# Shaping a nanobody against hypoxanthine phosphoribosyltransferase

The target was a bacterial hypoxanthine phosphoribosyltransferase, an enzyme of purine salvage. Its site combined a strand and helix near the N-terminus with strands and loops from the C-terminal region.

Target sequence: MEILFTQEAIQARVAELGREINQAYRSQDLTVVGILNGCFMFMGDLCKQFDASIQVDFARLSSYGNSDCPDEVKLLNDLRLDIRDRHVLIVDDILDTGQSLSKYREHLLTMGPRSVKLCTMIDKTARRQSAIEPDFYGFRIDDGFIVGYGLDFAERYRTLPAIYVLDPSETRAA

Starting nanobody: DVQLVESGGGLVQPGGSLRLSCAASESTFSKYDYAWYRQGPGEQRELVAVIFSYGGSQYADSVKGRFTISRDNAKNMVYLLMSNLRPEDTAVYYCNRILGKPWGQGTQVTVSS

This is the structural model for those sequences.
């Protein structure tokens, strides 16, 4: 596998994102909701960039493997914190097809927040199947199979400090 | 439909300089990150440099300090200024979005004494 984004580039971009997000939410009540497990490295680094006190919560999502409802999303946990009248920022490692995050954003909107926006470390555009776009993103790529900095393949590589591209033969794409 | 046309390659002596250009045909150029890759004889294509839409850049260790990537959003152009060229920089150079397809024809850079 070959390096795609260095640790130095990642940390520089996260600092810039922190400034952008601080500007967008200046002096407002913000709850950050991380999508586990992939978000954990990015969210940890990102939240350290914020000036204002924030609330932090997490969600776990899964796709149903059911052939009748392939794009349904199951929430594996409820939020612990009340988001009514708060600004909410969803933080995830990657926006790929966008189906799970689109449905999750719709779900959060039913809970009475002031706003819901999306931040992903990676915006991967070639396989997008919904109209959703990230409000904030780290890096944009067209396609490819990437690992590191929270992104895994079969629970491997998730803790690498940089982002790498796997060769198709390394993914056992068959 | 992105078309990327590379140019500016040629034959140069060791220590010389070249400036590669990449013309993009898309109206959304300013939204994307772009990269230069290269492929030497019998080698795999390798990432050389990245220019991000927000203005940052990244370089492979083998070219750090010698190559400079830049972009001109008004002209939809990506550039690679190569200085202090070495024989091992000999390759076909390609421009693309990060992990984009398809690949253009590339531009040949040959560094020989």
């Amino acid at each position: 596998m070959e390096i795609l984004f260095t640790q130095e580039a990642i940390q520089a971009r996260v600092a810039e994102l922190g400034r952008e997000i601080n500007q967008a939410y200046r002096s407002q009540d913000l709850t950050v909701v991380g999508i586990l497990n992939g978000c954990f490295m990015f969210m940890g680094d990102l939240c350290k960039q914020f000036d204002a006190s924030i609330q932090v919560d997490f969600a776990r999502l899964s796709s149903y493997g059911n052939s009748d409802c392939p794009d349904e999303v199951k929430l594996l946990n409820d939020l612990r914190l009340d988001i009514r009248d708060r600004h909410v920022l969803i933080v995830d490692d990657i926006l790929d097809t966008g189906q799970s995050l689109s449905k999750y954003r719709e779900h959060l909107l039913t809970m009475g927040p002031r706003s819901v926006k999306l931040c992903t470390m990676i915006d991967k555009t070639a396989r997008r199947q919904s109209a959703i776009e990230p409000d904030f993103y780290g890096f944009r790529i067209d396609d490819g199979f990437i690992v590191g900095y929270g992104l895994d393949f079969a629970e491997r590589y998730r803790t690498l400090p940089a982002i790498y591209v796997l060769d198709p033969s390394e993914t056992r794409a068959a | 439909d992105v078309q990327l046309v590379e140019s500016g390659g040629g034959l140069v002596q060791p220590g010389g300089s070249l400036r590669l250009s990449c013309a993009a045909s898309e109206s959304t150029f300013s939204k994307y990150d772009y990269a230069w890759y290269r492929q030497g004889p019998g080698e795999q294509r390798e990432l050389v440099a990245v220019i991000f839409s927000y203005g940052g850049s990244q370089y492979a260790d083998s070219v750090k300090g010698r190559f400079t990537i830049s972009r001109d959003n008004a002209k939809n152009m990506v550039y690679l200024l190569m200085s202090n060229l070495r024989p091992e920089d000999t390759a076909v150079y390609y421009c693309n979005r990060i992990l984009g397809k398809p690949w253009g024809q590339g531009t040949q850079v040959t560094v020989s004494s």

All structures and binding outcomes here came from computational prediction, and none was measured in an experiment. Residues are numbered sequentially along each chain, not by an antibody scheme. Each step made substitutions in the parent, the best nanobody up to that point.

## Step 1. Asp33→Tyr and Ile98→Val

In CDR1, Asp33 hydrogen-bonded to the backbone of target Arg140. In CDR3, Ile98 lay against target Leu4, Phe5 and Ile141 and shared a backbone hydrogen bond with Asp142.

Predicted affinity decreased sharply, and the pair was dropped. No reliable binding pose emerged, so this step alone could not show which substitution was responsible.

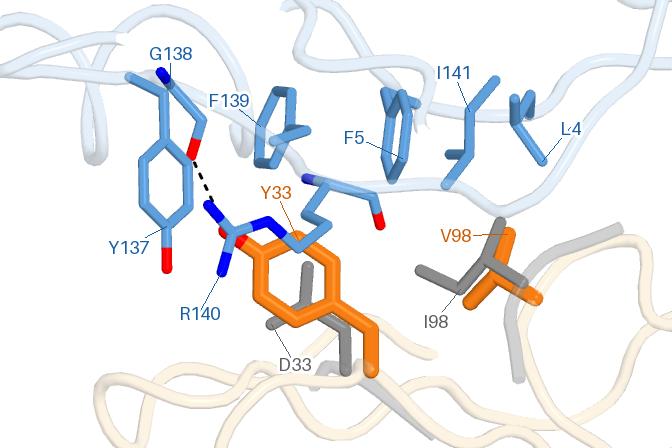
Asp33→Tyr and Ile98→Val (old side chains gray, new ones orange) near target Leu4, Phe5, Arg140 and Ile141 (blue). Only one of the repeated predictions is pictured each time, with dashes for its possible hydrogen bonds; a bond that most other predictions lack is treated as absent in the text.

## Step 2. Phe52→Arg

Phe52, in CDR2, rested against two target rings, Phe5 and Phe139.

Arginine brought a large decrease in predicted affinity, and the parent stayed. The variant could not be placed with confidence. A flexible, charged side chain probably suited this aromatic patch poorly.

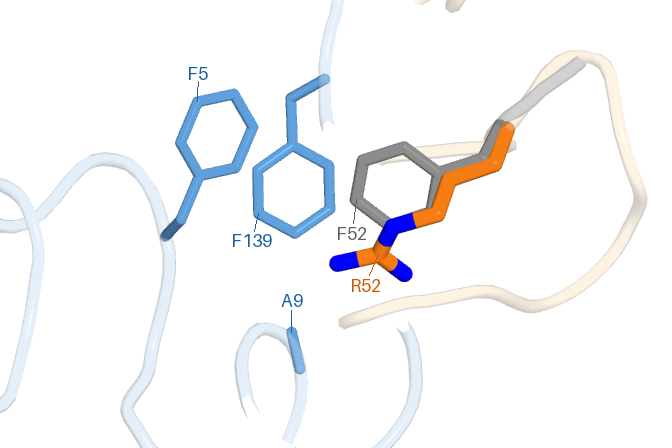
Phe52→Arg, overlaid on the parent's pose, with target Phe5, Ala9 and Phe139.

## Step 3. Arg97→Trp and Ile98→Val

Arg97, in CDR3, leaned on target Asp142 and formed a salt bridge with it. Its neighbor Ile98 touched target Leu4, Phe5 and Ile141.

Again predicted affinity fell steeply, and neither substitution was kept. There was no dependable pose to inspect, but tryptophan cannot form a salt bridge, which offered one possible explanation.

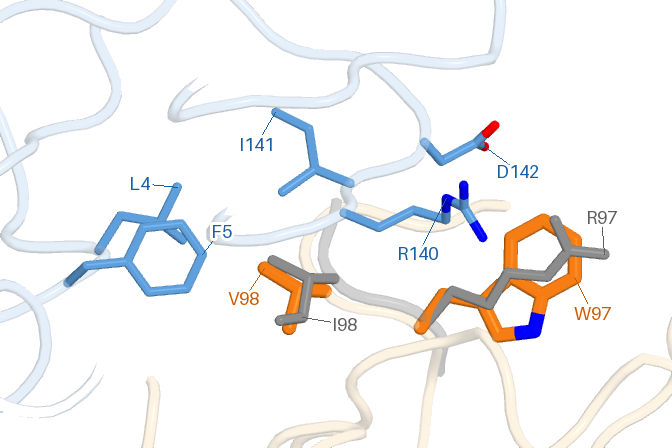
Arg97→Trp and Ile98→Val beside target Leu4, Phe5, Ile141 and Asp142.

## Step 4. Ile98→Val

This substitution removed one carbon from the side chain facing target Leu4, Phe5 and Ile141.

Predicted affinity increased, and the variant became the parent. Val98 kept those contacts and the backbone bond to target Asp142, while the binder's Leu99 now reached target Ile141. The smaller side chain may have let the loop settle more snugly. In hindsight, the losses in steps 1 and 3 pointed to Tyr33 and Trp97.

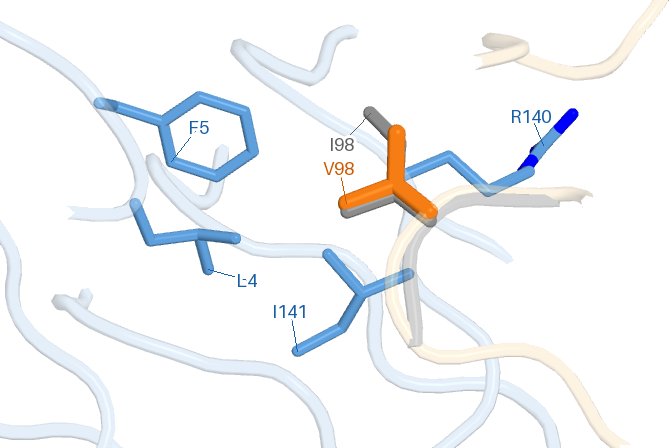
Ile98→Val among target Leu4, Phe5, Arg140 and Ile141.

## Step 5. Asp33→His and Ser53→Val

In this parent, Asp33 bonded to the backbone of target Arg140, and Ser53 of CDR2 hydrogen-bonded to target Tyr137.

The pair increased predicted affinity, and both were carried forward. His33 preserved the bond and added contact with target Phe139 and Arg140, whereas Val53 only grazed Tyr137. A compact ring that both bonds and packs was the likelier source of the gain, although neither substitution was tested alone.

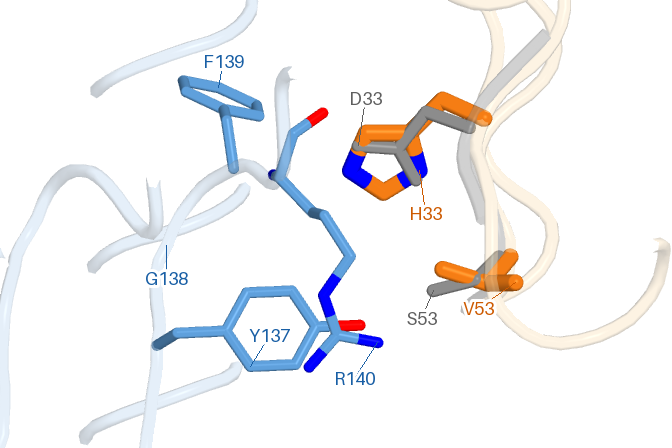
Asp33→His and Ser53→Val along target Tyr137 to Arg140.

## Step 6. Val53→Ile and Leu99→His

Val53 sat at the fringe of target Tyr137, while Leu99, in CDR3, nestled against target Leu4, Asp143 and Val165.

A large decrease in predicted affinity left the parent in place. No convincing complex was modelled. Polar histidine may have been a poor partner for leucine and valine, but its effect could not be separated from that of Ile53.

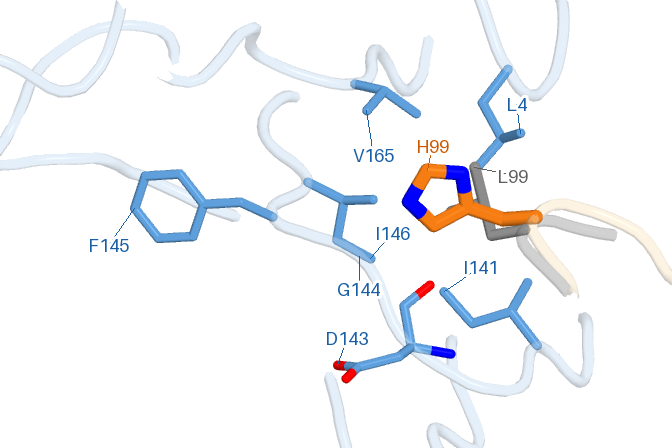
Leu99→His with target Leu4, Ile141, Asp143 and Val165.

## Step 7. Arg97→Lys and Leu99→Val

Arg97 paired with target Asp142, and Leu99 spanned target Leu4, Asp143 and Val165. Both substitutions stayed within their chemical class.

Predicted affinity decreased greatly, and the variant was discarded. Lys97 kept the salt bridge but lost the packing against target Asp142, and Val99 fell short of target Val165. A new hydrogen bond from the binder's Tyr32 to target Thr125 did not compensate. Shape and reach seemed to matter at one or both positions.

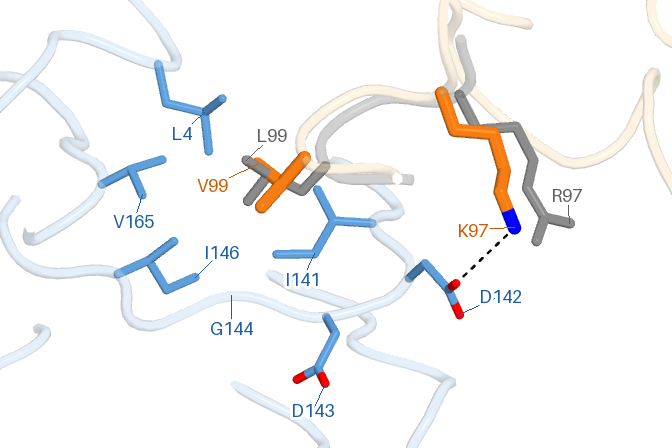
Arg97→Lys and Leu99→Val facing target Leu4, Asp142, Asp143 and Val165.

## Step 8. Phe52→Val

Here the ring that contacted target Phe5 and Phe139 was exchanged for a small, branched side chain.

The result was a steep drop in predicted affinity, so Phe52 remained. The pose became uncertain. Taken with step 2, this suggested that the patch needed a broad nonpolar surface, which neither valine nor arginine supplied.

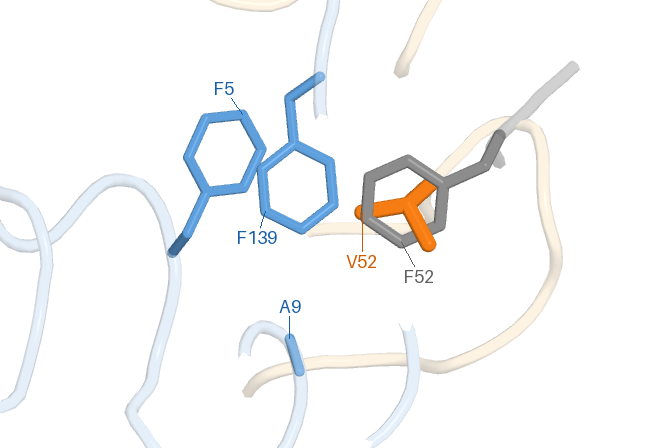
Phe52→Val near target Phe5, Ala9 and Phe139.

## Step 9. Phe52→Tyr and Tyr54→Asn

Phe52 met target Phe5 and Phe139, and Tyr54, also in CDR2, lay along Arg13 and Glu16 of the target helix.

Predicted affinity fell far below that of the parent, which was retained. Without a trustworthy pose, the cause stayed open: the added hydroxyl at 52 might have been costly to bury, or the ring at 54 might have been missed.

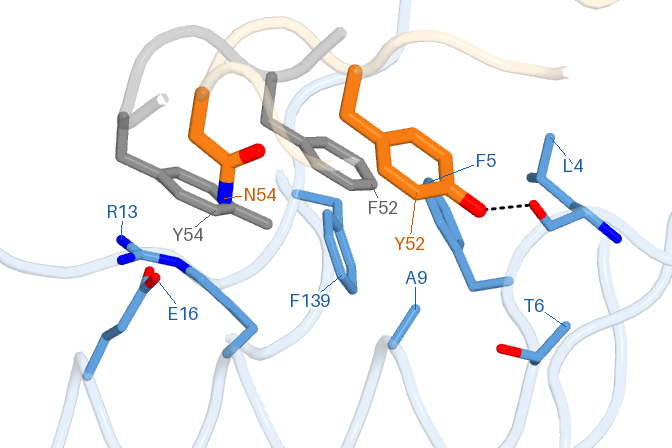
Phe52→Tyr and Tyr54→Asn with target Phe5, Arg13, Glu16 and Phe139.

## Step 10. His33→Ala and Val53→Thr

His33 touched target Phe139 and Arg140 and bonded to the latter's backbone. Val53 brushed target Tyr137.

Together these substitutions decreased predicted affinity severely and were set aside. Neither new residue held a consistent contact. The binder also lost Lys31's backbone bond to target Arg140 and Leu99's contact with target Asp143. Removing the histidine plausibly loosened the wider interface, though Thr53 may have contributed.

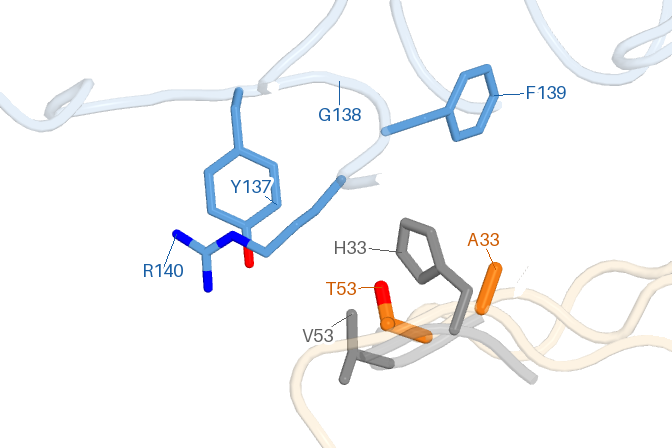
His33→Ala and Val53→Thr beside target Tyr137, Phe139 and Arg140.

## Step 11. Tyr32→Arg

Tyr32, in CDR1, rested on target Arg140.

Predicted affinity decreased, and tyrosine was kept. Arg32 gained a hydrogen bond to target Thr125 and a salt bridge to Asp142, but it also lay against the positively charged Arg140. Repulsion between like charges may have outweighed the new bonds.

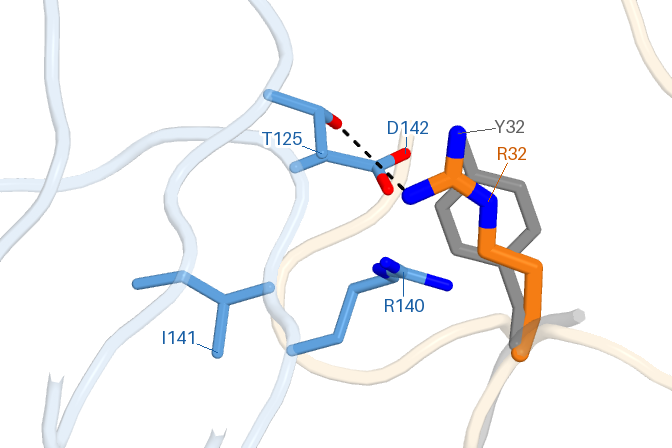
Tyr32→Arg near target Thr125, Arg140 and Asp142.

## Step 12. Gln58→Asn and Val98→Ala

Gln58, in CDR2, hydrogen-bonded to the backbone of target Leu4 and Thr6 and touched Phe5 and Thr6. Val98 sat against target Leu4, Phe5 and Ile141.

The decrease in predicted affinity was large, and the parent stood. The nanobody adopted a different pose, with Asn58 bonding to the backbone of target Thr110 and Ala98 touching target Leu75. Shortening both side chains probably left too little to hold it at the original site.

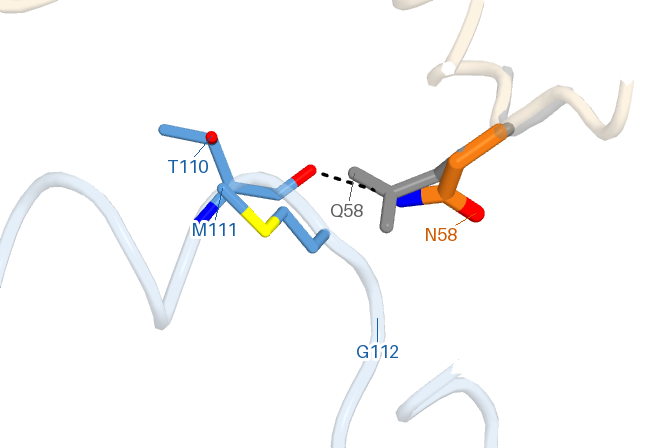
Gln58→Asn, with the parent overlaid on the new pose, near target Thr110, Met111 and Gly112.

## Step 13. Tyr54→Trp and Gly100→Arg

Tyr54 covered target Arg13 and Glu16, while Gly100, in CDR3, scarcely reached target Asp142.

An increase in predicted affinity made this variant the parent. Trp54 kept the helix contacts and extended to target Phe139, and Arg100 lay against Asp142. The binder's Tyr32 gained a hydrogen bond to target Thr125, and its Leu99 a backbone bond to target Asp143, although its Val98 lost touch with target Phe5. The larger ring, the arginine beside an acidic loop, or both could have helped.

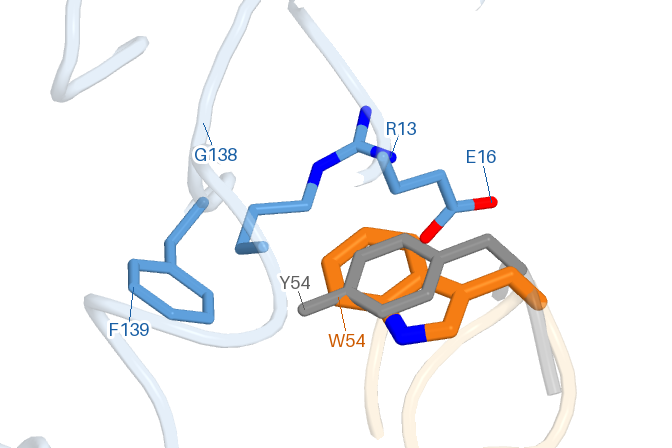
Tyr54→Trp with target Arg13, Glu16 and Phe139.

## Step 14. Tyr32→Trp and Val53→Ile

Tyr32 now bonded to target Thr125 as well as touching Arg140. Val53 still skimmed target Tyr137.

This pair decreased predicted affinity and was not adopted. Trp32 contacted target Thr125 and Arg140 without the hydrogen bond, and Ile53 made fuller contact with target Tyr137. Losing the tyrosine hydroxyl was a plausible cost, but Ile53, also present in step 6, could not be cleared.

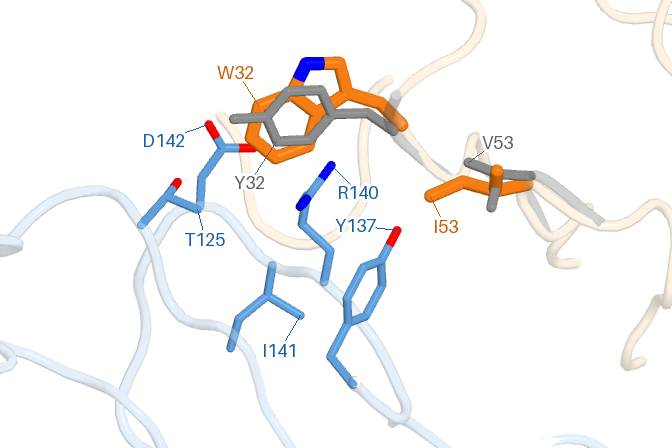
Tyr32→Trp and Val53→Ile beside target Thr125, Tyr137 and Arg140.

## Step 15. Leu99→Ile

Leu99 contacted target Leu4, Ile141, Asp143 and Val165, and its backbone bonded to that of Asp143.

With the isomer, predicted affinity decreased, so leucine stayed. Ile99 traded target Ile141 for Gly144 and lost its backbone bond, and the one between the binder's Val98 and target Asp142 disappeared too. Branching closer to the main chain likely disturbed the backbone pairing.

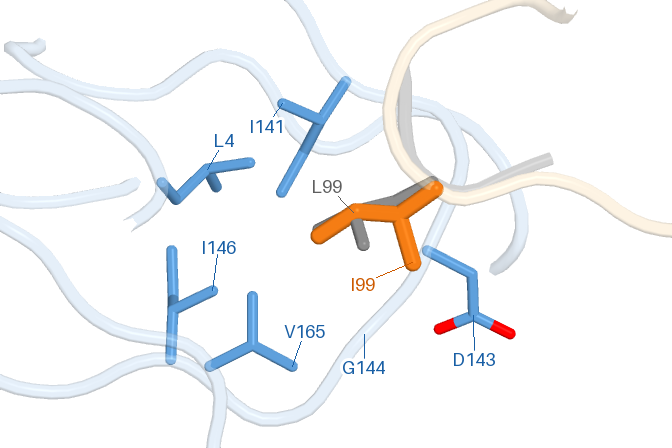
Leu99→Ile among target Leu4, Ile141, Asp143, Gly144 and Val165.

## Step 16. Arg97→Val and Leu99→Phe

Arg97 held the salt bridge to target Asp142, and Leu99 occupied the space beside target Leu4, Ile141 and Val165.

Predicted affinity dropped heavily, leaving the parent unchanged. No pose was well supported. Valine could not supply the charge, and phenylalanine may have been too bulky, but their shares of the loss were unknown.

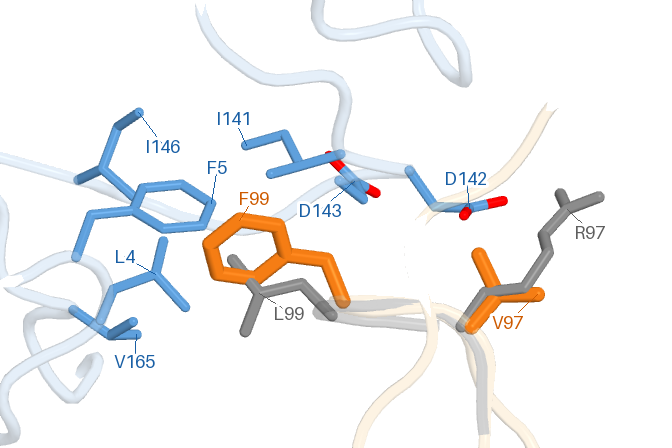
Arg97→Val and Leu99→Phe, overlaid on the parent's pose, with target Leu4, Ile141, Asp142 and Val165.

## What the predictions favored

The best design was that of step 13, carrying Asp33→His, Ser53→Val, Tyr54→Trp, Ile98→Val and Gly100→Arg. Its predicted affinity was far above the starting nanobody's, and its interface was modelled with confidence.

Final nanobody: DVQLVESGGGLVQPGGSLRLSCAASESTFSKYHYAWYRQGPGEQRELVAVIFVWGGSQYADSVKGRFTISRDNAKNMVYLLMSNLRPEDTAVYYCNRVLRKPWGQGTQVTVSS

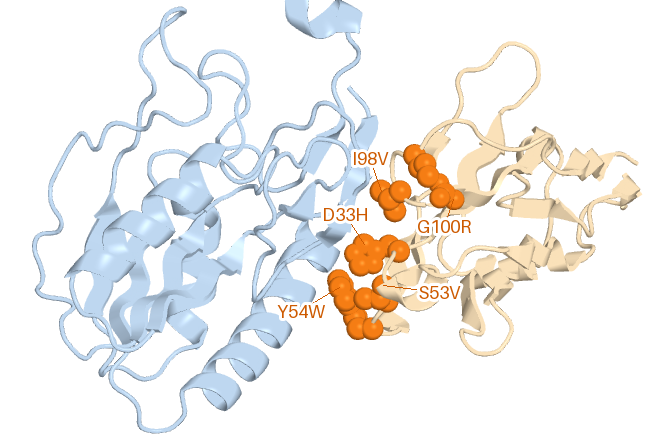
The final complex, with the target pale blue, the binder pale orange and the side chains that differ from the start as orange spheres.

The predictions favored a binder that covered the target's nonpolar patch and hydrogen-bonded to the backbone beside it. In CDR2, that meant Phe52 on target Phe5 and Phe139, a large aromatic at 54 against the helix, and Gln58 reaching the N-terminal backbone. In CDR1, it meant rings that could also hydrogen-bond, Tyr32 and His33, around target Arg140. CDR3 did best with arginines at 97 and 100 beside target Asp142, and with Val98 and Leu99 covering target Leu4 and Ile141 while pairing backbone to backbone with the acidic loop.

They disfavored arginine or valine at 52, a positive charge at 32 next to target Arg140, and branching near the backbone at 99. Every variant that replaced Arg97, His33 or Gln58 also lost predicted affinity, though each carried a second substitution.